# Fitting a minibinder to a CopY family regulator

The surface this binder covers runs from a helical patch of threonines and arginines to neighboring strands and loops bearing tyrosines and lysines. It belongs to a CopY family transcriptional regulator from Thermoproteaceae, and the sequence here may be a single domain of that protein.

Target: MVSTEKRRLLTIGPLEADIIGILGRLKEATANEIWNELNKAGRKTAYTTILTVLSRLYTRGLVAKRQKAMNNAKQYVYKLTITDEMKYDLIRQHIYIIGRMFGSEGLNIMAKLLLDYGPTYNYDDLGDEYM

The starting design, an 80-residue minibinder: MDEYDKLFKELKKKVDKEDYKIIDDKGGNEDLEEHLENLRKHLKKLEKRGNKKAAKLLKALIKKIIEEDEQFYKEDEQNQ

Backbone model:
Amino acid sequence: MVSTEKRRLLTIGPLEADIIGILGRLKEATANEIWNELNKAGRKTAYTTILTVLSRLYTRGLVAKRQKAMNNAKQYVYKLTITDEMKYDLIRQHIYIIGRMFGSEGLNIMAKLLLDYGPTYNYDDLGDEYM
Amino acid sequence: MDEYDKLFKELKKKVDKEDYKIIDDKGGNEDLEEHLENLRKHLKKLEKRGNKKAAKLLKALIKKIIEEDEQFYKEDEQNQ
């Protein structure tokens, strides 16, 4: 039962990655705030799609949600529950899969790309291509 | 124009301004389940009023949201 959680973490798509990045910067945010951040970045996504992705991230244990004051409207605020250990595990899984696909040649290519682009990598340039 | 944009554009034509604000509430801070519940409540309201064209469009919107959620779930199961 426990082993299936690692397989689910390997399926982080581009929109999920964008939302995780936004929550990392904001620390916590409502769905509306996340939607506004994507619009500011020029990434047009339907508001209801963001609700769907947040629901799936919650089910997978990657975000937590809590209700704020129940005044005039129900309000959910999301935050990441991804630990540093989980980040290392996710990265190891990607390294493992690349090694399974391409052997040491694939890992050497990955290392070269990281040395050339890692600290200055601008993920925004690639976001639109993988959407 | 994606399918959501098409549905909201047609809904805007078939409902009054107050109903449209409820359906297209981007200021809502609900989760997915509450959003669907609110849309289903509004669907019943449109059906009672006899607004068949708007009700059909809102059913399509709800179906689209559920299908998108189900597609994401199927992808998770395939990566077991």

Every structure and binding effect below is computed rather than measured. Each step makes one mutation in the running best, and only predicted improvements carry forward.

## 1. E30->K

What would you expect from E30->K in the binder? Expect weaker binding, probably. E30 sits in a loop, grazing target residues that include Y47, K74 and Y76. Lysine might repel target K74, but the variant cannot be placed reliably, so that remains a guess.

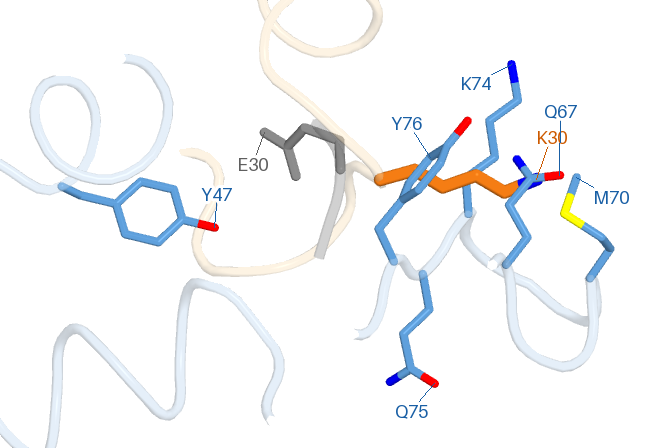
E30->K overlaid on the earlier pose, with the old side chain gray, the new one orange, and target residues including Y47, K74 and Y76 blue. Each close-up shows one of several predicted models, with close polar atoms joined by dashes; some don't hold up in repeat predictions, and the text doesn't count them.

## 2. F72->N

Would F72->N beat the running best? Probably not; they are predicted to be about even. In the binder's fourth helix, F72 rests against target R56 and R60, while asparagine only brushes target T52 and R56. The ring's packing seems dispensable.

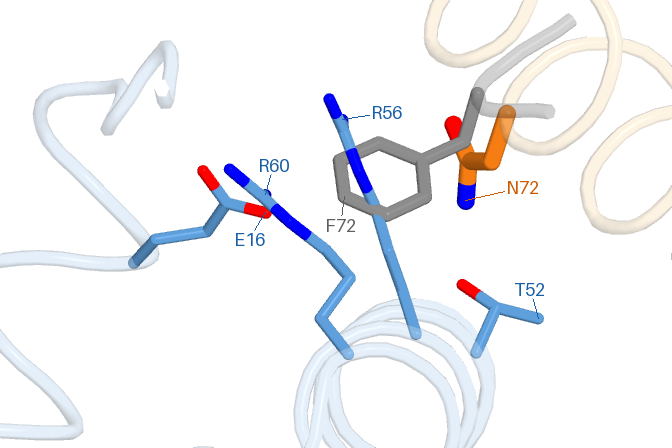
F72->N beside target T52, R56 and R60.

## 3. I65->Q

Where does I65->Q belong: stronger, weaker or unchanged? Weaker, by prediction. I65, also in the fourth helix, leans on target T48. A polar amide may be a poor partner for threonine's methyl group, though the variant has no dependable pose to confirm it.

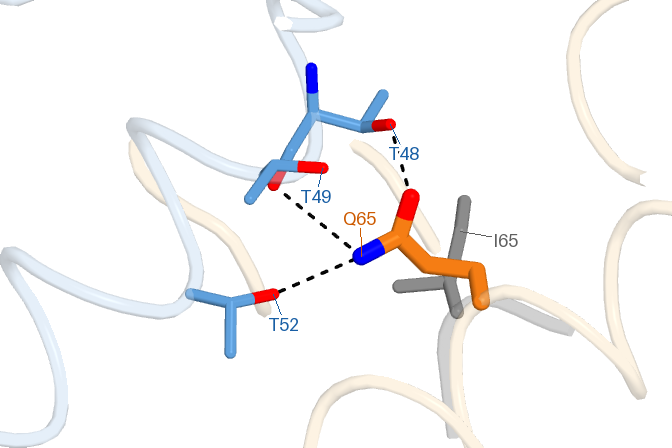
I65->Q beside target T48, T49 and T52.

## 4. F72->E

Were the binder to carry F72->E, how would it fare? Likely on par with the running best. Glutamate could replace the ring's packing against target R56 and R60 with charge attraction, but this variant's placement is uncertain.

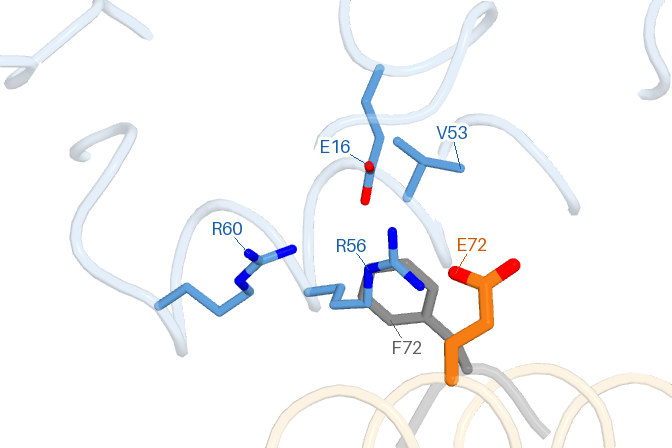
F72->E near target V53, R56 and R60.

## 5. E30->L

What should we expect from E30->L? Stronger predicted binding, making this the new running best. Where glutamate only skims the surface, leucine settles against target K74, plausibly along its hydrocarbon stem.

The surrounding loop adjusts too. The hydrogen bond to target Y47 passes from the backbone of binder G28 to that of K26, and binder N29 bonds to the backbone of target N32. Farther away, binder E75 gains a salt bridge to target R56, so the benefit may be partly indirect.

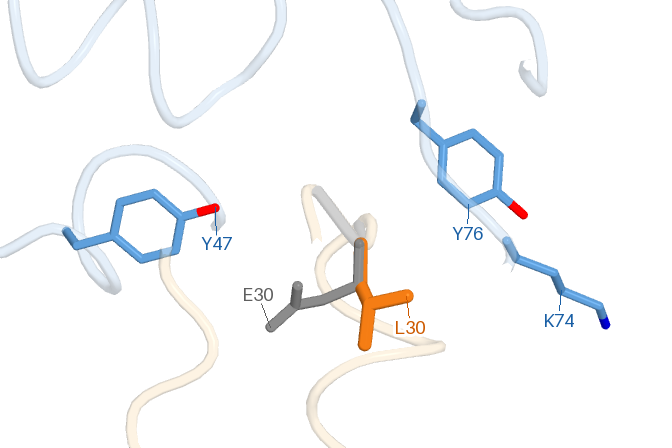
E30->L among target Y47, K74 and Y76.

## 6. Y4->F

If built, would Y4->F outdo the running best? Probably not; it is predicted to fall short. Either ring, projecting from the first helix, lies against target A46 and T48. The cost may arise elsewhere: despite some new contacts, binder K26 loses its backbone hydrogen bond to target Y47, and binder N29 lets go of target T30.

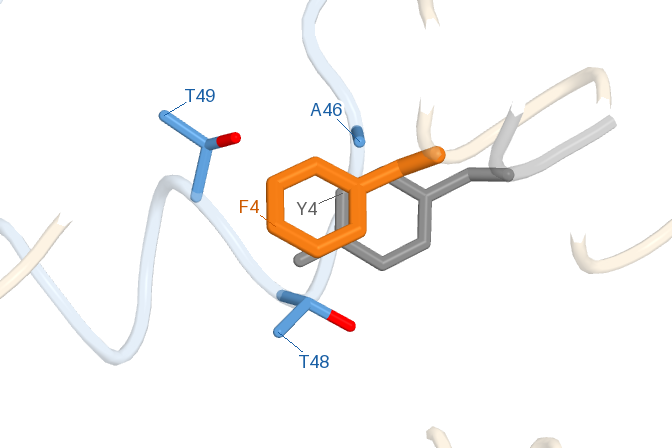
Y4->F beside target A46, T48 and T49.

## 7. E68->H

Is E68->H predicted to strengthen binding, weaken it or leave it alone? It weakens modelled binding. From the fourth helix, E68 touches target T49 and T52 and hydrogen-bonds to T49. Histidine keeps only the T52 contact. Binder Y4 and K26 also lose contacts, and a new bond from binder D2 to target T49 apparently fails to compensate.

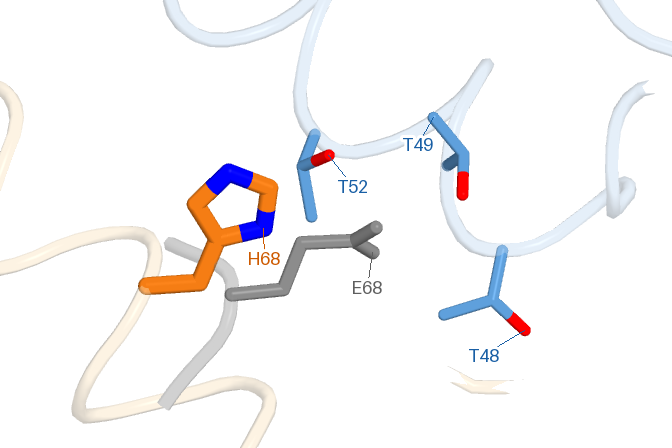
E68->H beside target T48, T49 and T52.

## 8. F72->E

How would F72->E fare now that the binder carries L30? Likely level with the running best. The ring contacts target T52 and R56, whereas glutamate lies along R56 and forms a salt bridge with it. This looks like an even trade of packing for charge pairing.

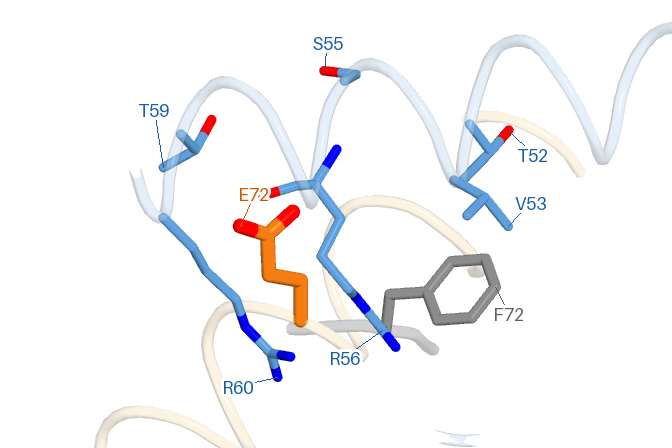
F72->E near target T52, R56 and R60.

## 9. D31->F

What would D31->F do? Expect much weaker binding. In the binder's loop, D31 makes a salt bridge with target K65 and nestles against target Y76. Phenylalanine removes the charge and adds bulk. Either could hurt, and no trustworthy pose emerges to separate them.

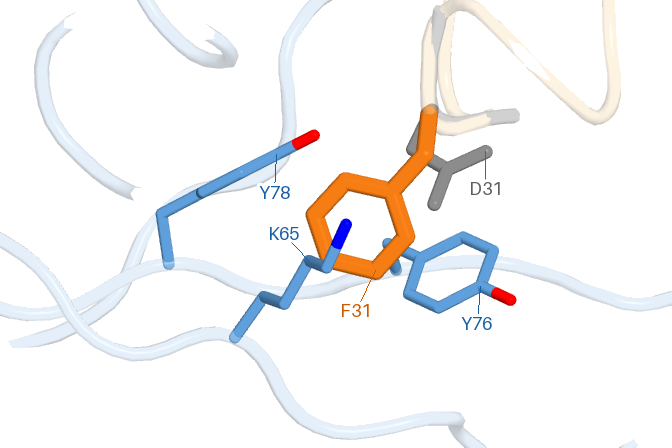
D31->F overlaid on the earlier pose, near target K65, Y76 and Y78.

## 10. Y73->A

Would Y73->A be predicted to bind better than the running best? Most likely, yes, and it carries forward. Y73, in the fourth helix, has no lasting target contact at this stage, while alanine fits against target R56. Binder D76 gains packing and a salt bridge with target R60, although it also nears the like-charged target E16, and binder E75 loses its bridge to R56. The smaller side chain may let the helix sit more favorably.

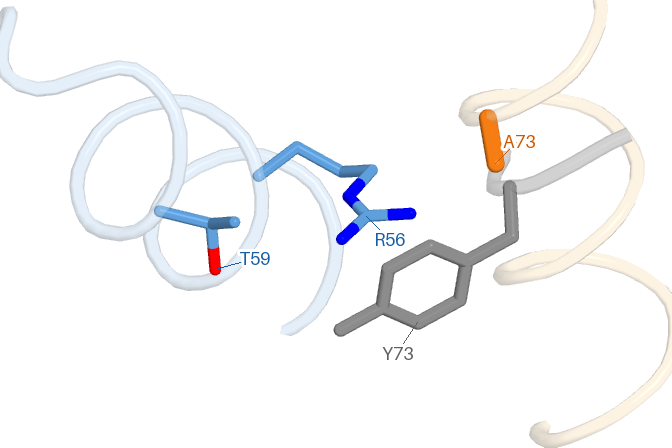
Y73->A beside target R56 and T59.

## 11. E68->I

Is E68->I a gain, a loss or neither? A large predicted loss. Isoleucine touches target T52 but gives up glutamate's packing and hydrogen bond with target T49, even as binder Y4 gains a bond to target T48. Together with the histidine result, this suggests that bonding to T49 from here matters.

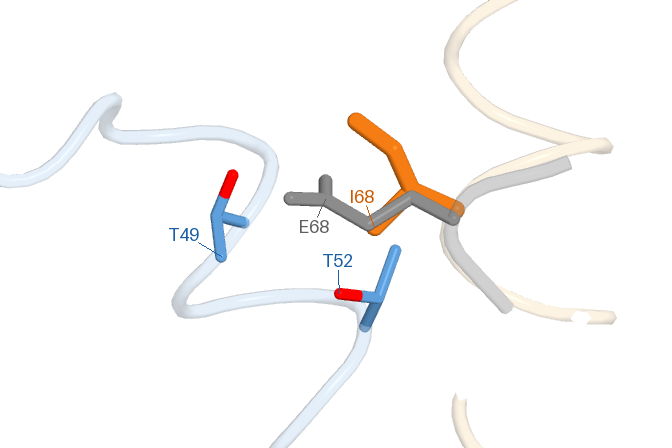
E68->I beside target T49 and T52.

## 12. D31->F

With A73 in place, how would D31->F compare with the running best? Likely far worse. Phenylalanine cannot reproduce the salt bridge to target K65, and again the variant's position is unresolved.

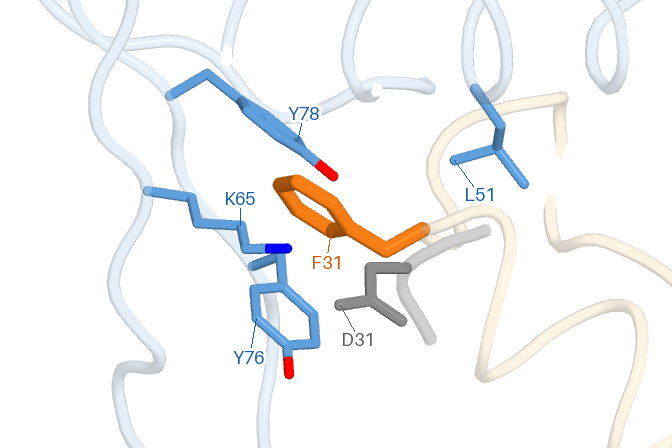
D31->F overlaid on the earlier pose, near target L51, K65 and Y76.

## 13. K26->W

What would you anticipate from K26->W? Much weaker predicted binding. Both residues reach from the loop to target W35 and Y47, but the backbone hydrogen bond to target N32 disappears with tryptophan. A rigid, bulky ring may displace the backbone where a flexible lysine fits.

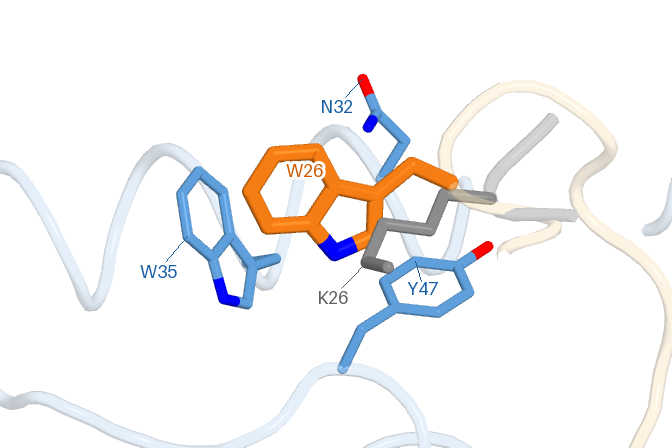
K26->W beside target N32, W35 and Y47.

## 14. I65->Y

Could I65->Y overtake the running best? Probably not; it is predicted to fall far short. Tyrosine keeps isoleucine's contact with target T48, while binder D76 loses its packing against target R60. The ring may nudge the helix, but these contacts hardly explain so large a drop.

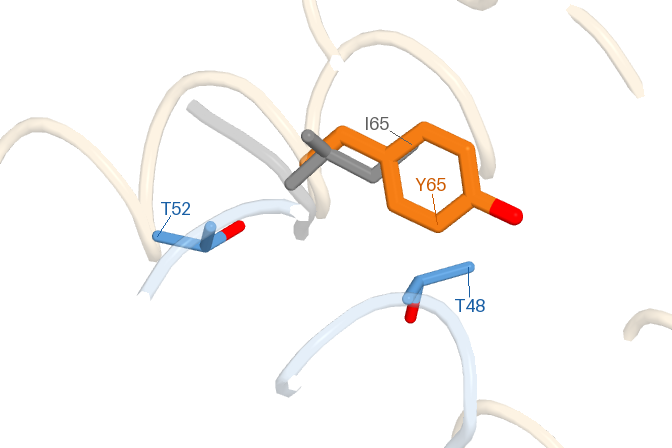
I65->Y beside target T48 and T52.

## 15. L30->N

Which bin takes L30->N: stronger, weaker or no change? Essentially no predicted change. In this design, leucine and asparagine both just graze target L51 and Y76. Since leucine beats glutamate and lysine trails it, being uncharged may matter more here than being hydrophobic.

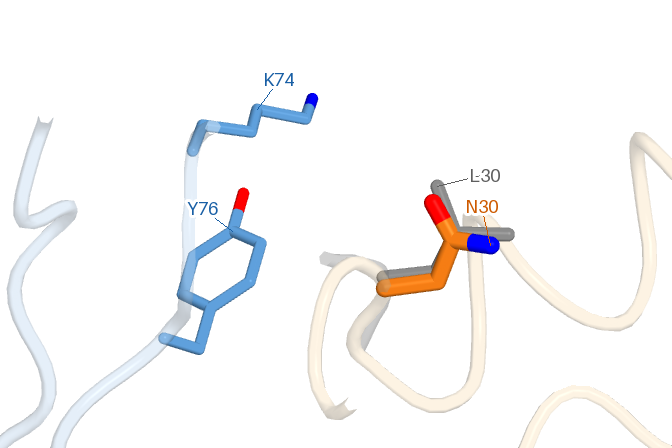
L30->N near target K74 and Y76.

## 16. G28->D

How would a binder with G28->D fare? Likely worse than the running best. Both loop residues make only glancing contact with target K74 and Q75, so the contacts offer no explanation. Perhaps the loop relies on glycine's unusual backbone freedom.

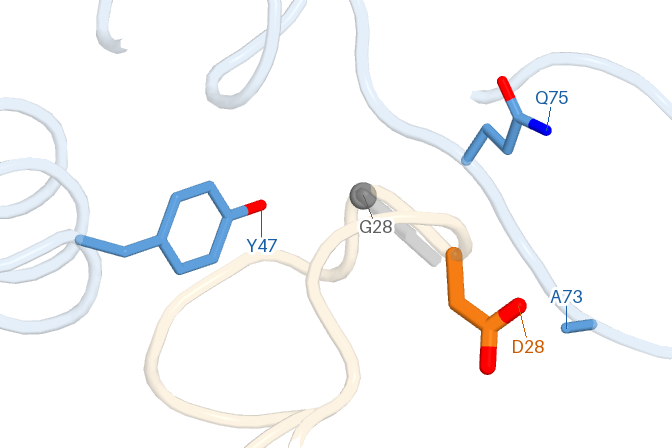
G28->D near target Y47, A73 and Q75.

## 17. E34->D

What would you expect of E34->D? Expect stronger binding, probably, and it becomes the running best. In the third helix, E34 rests on target Y76 and hydrogen-bonds to it. Aspartate keeps the bond and adds a salt bridge to target K74, which binder L30 now meets again. The shorter side chain seems to position the same charge better.

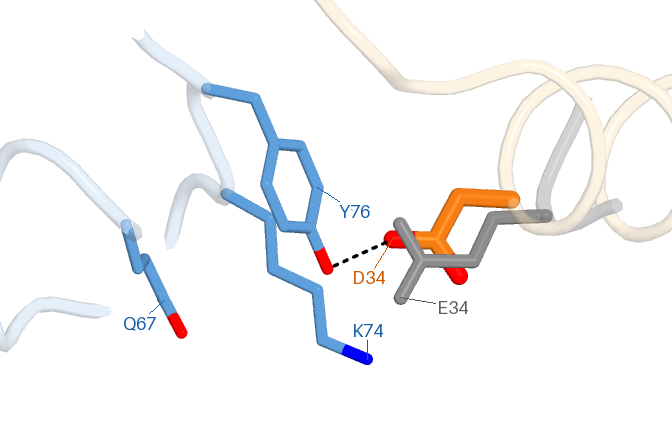
E34->D beside target Q67, K74 and Y76.

## 18. G28->Q

Does G28->Q count as stronger, weaker or the same? Far weaker, by prediction. Glycine lies at the fringe of target K74 and Q75, and the glutamine variant yields no reliable arrangement. As with aspartate, adding a side chain may disturb the loop's shape.

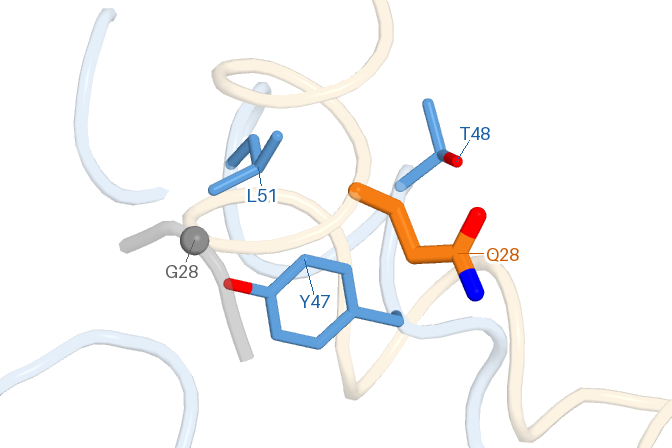
G28->Q overlaid on the earlier pose, near target Y47, T48 and L51.

## 19. G27->S

Were the binder to carry G27->S, where would it stand? Likely alongside the running best, which stays. Glycine and serine both lightly brush target N32. Binder N29 loses a hydrogen bond to target Q75, and binder L30 slips off target K74, with little apparent cost.

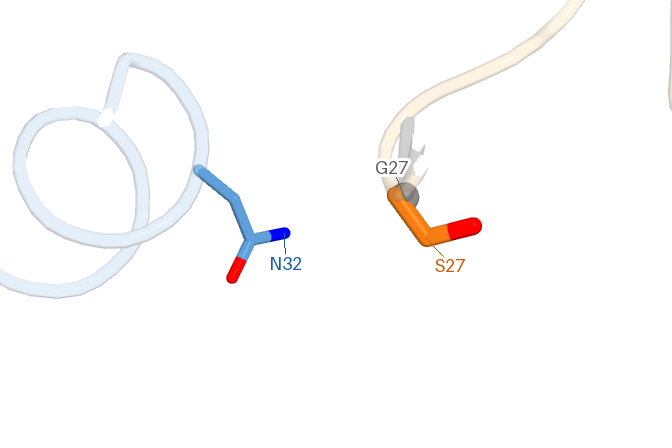
G27->S beside target N32.

## What this target wants

The best design combines E30->L, Y73->A and E34->D. It is predicted to bind far better than the start, with a confidently modelled interface.

Final design: MDEYDKLFKELKKKVDKEDYKIIDDKGGNLDLEDHLENLRKHLKKLEKRGNKKAAKLLKALIKKIIEEDEQFAKEDEQNQ

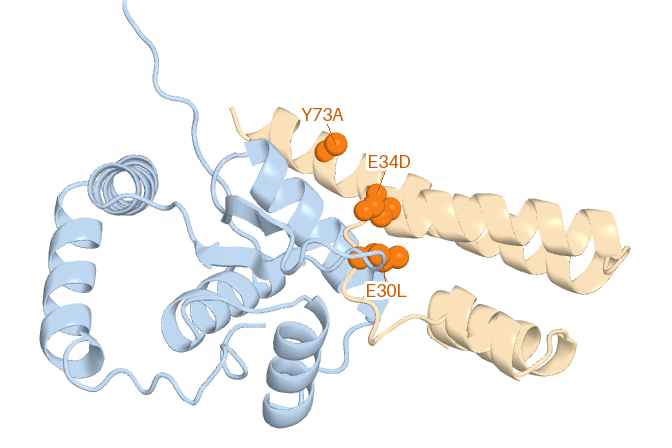
The final complex, with the target pale blue, the binder pale orange and side chains that differ from the start as orange spheres.

In the binder's loop, the predictions favor a flexible lysine at 26 against target W35 and Y47, glycine at 28 and an uncharged residue at 30. They also favor short acids facing the target's lysines: binder D31 with K65, and binder D34 with K74. Binder N29 adds hydrogen bonds, and binder L32 and H35 cover target L51, though none of these is varied.

Along the target's helical patch, the predictions favor binder Y4 and I65 against T48, and binder E68 bonded to T49. Binder D69 and D76, also unvaried, pair with the target's arginines. A small residue is preferred at 73, while 72 tolerates polar replacements.

The changes to avoid, by these predictions, are aromatic rings at binder positions 26, 31 and 65, glutamine at 65, added side chains at 28, positive charge at 30, and loss of the Y4 hydroxyl or the E68 carboxylate.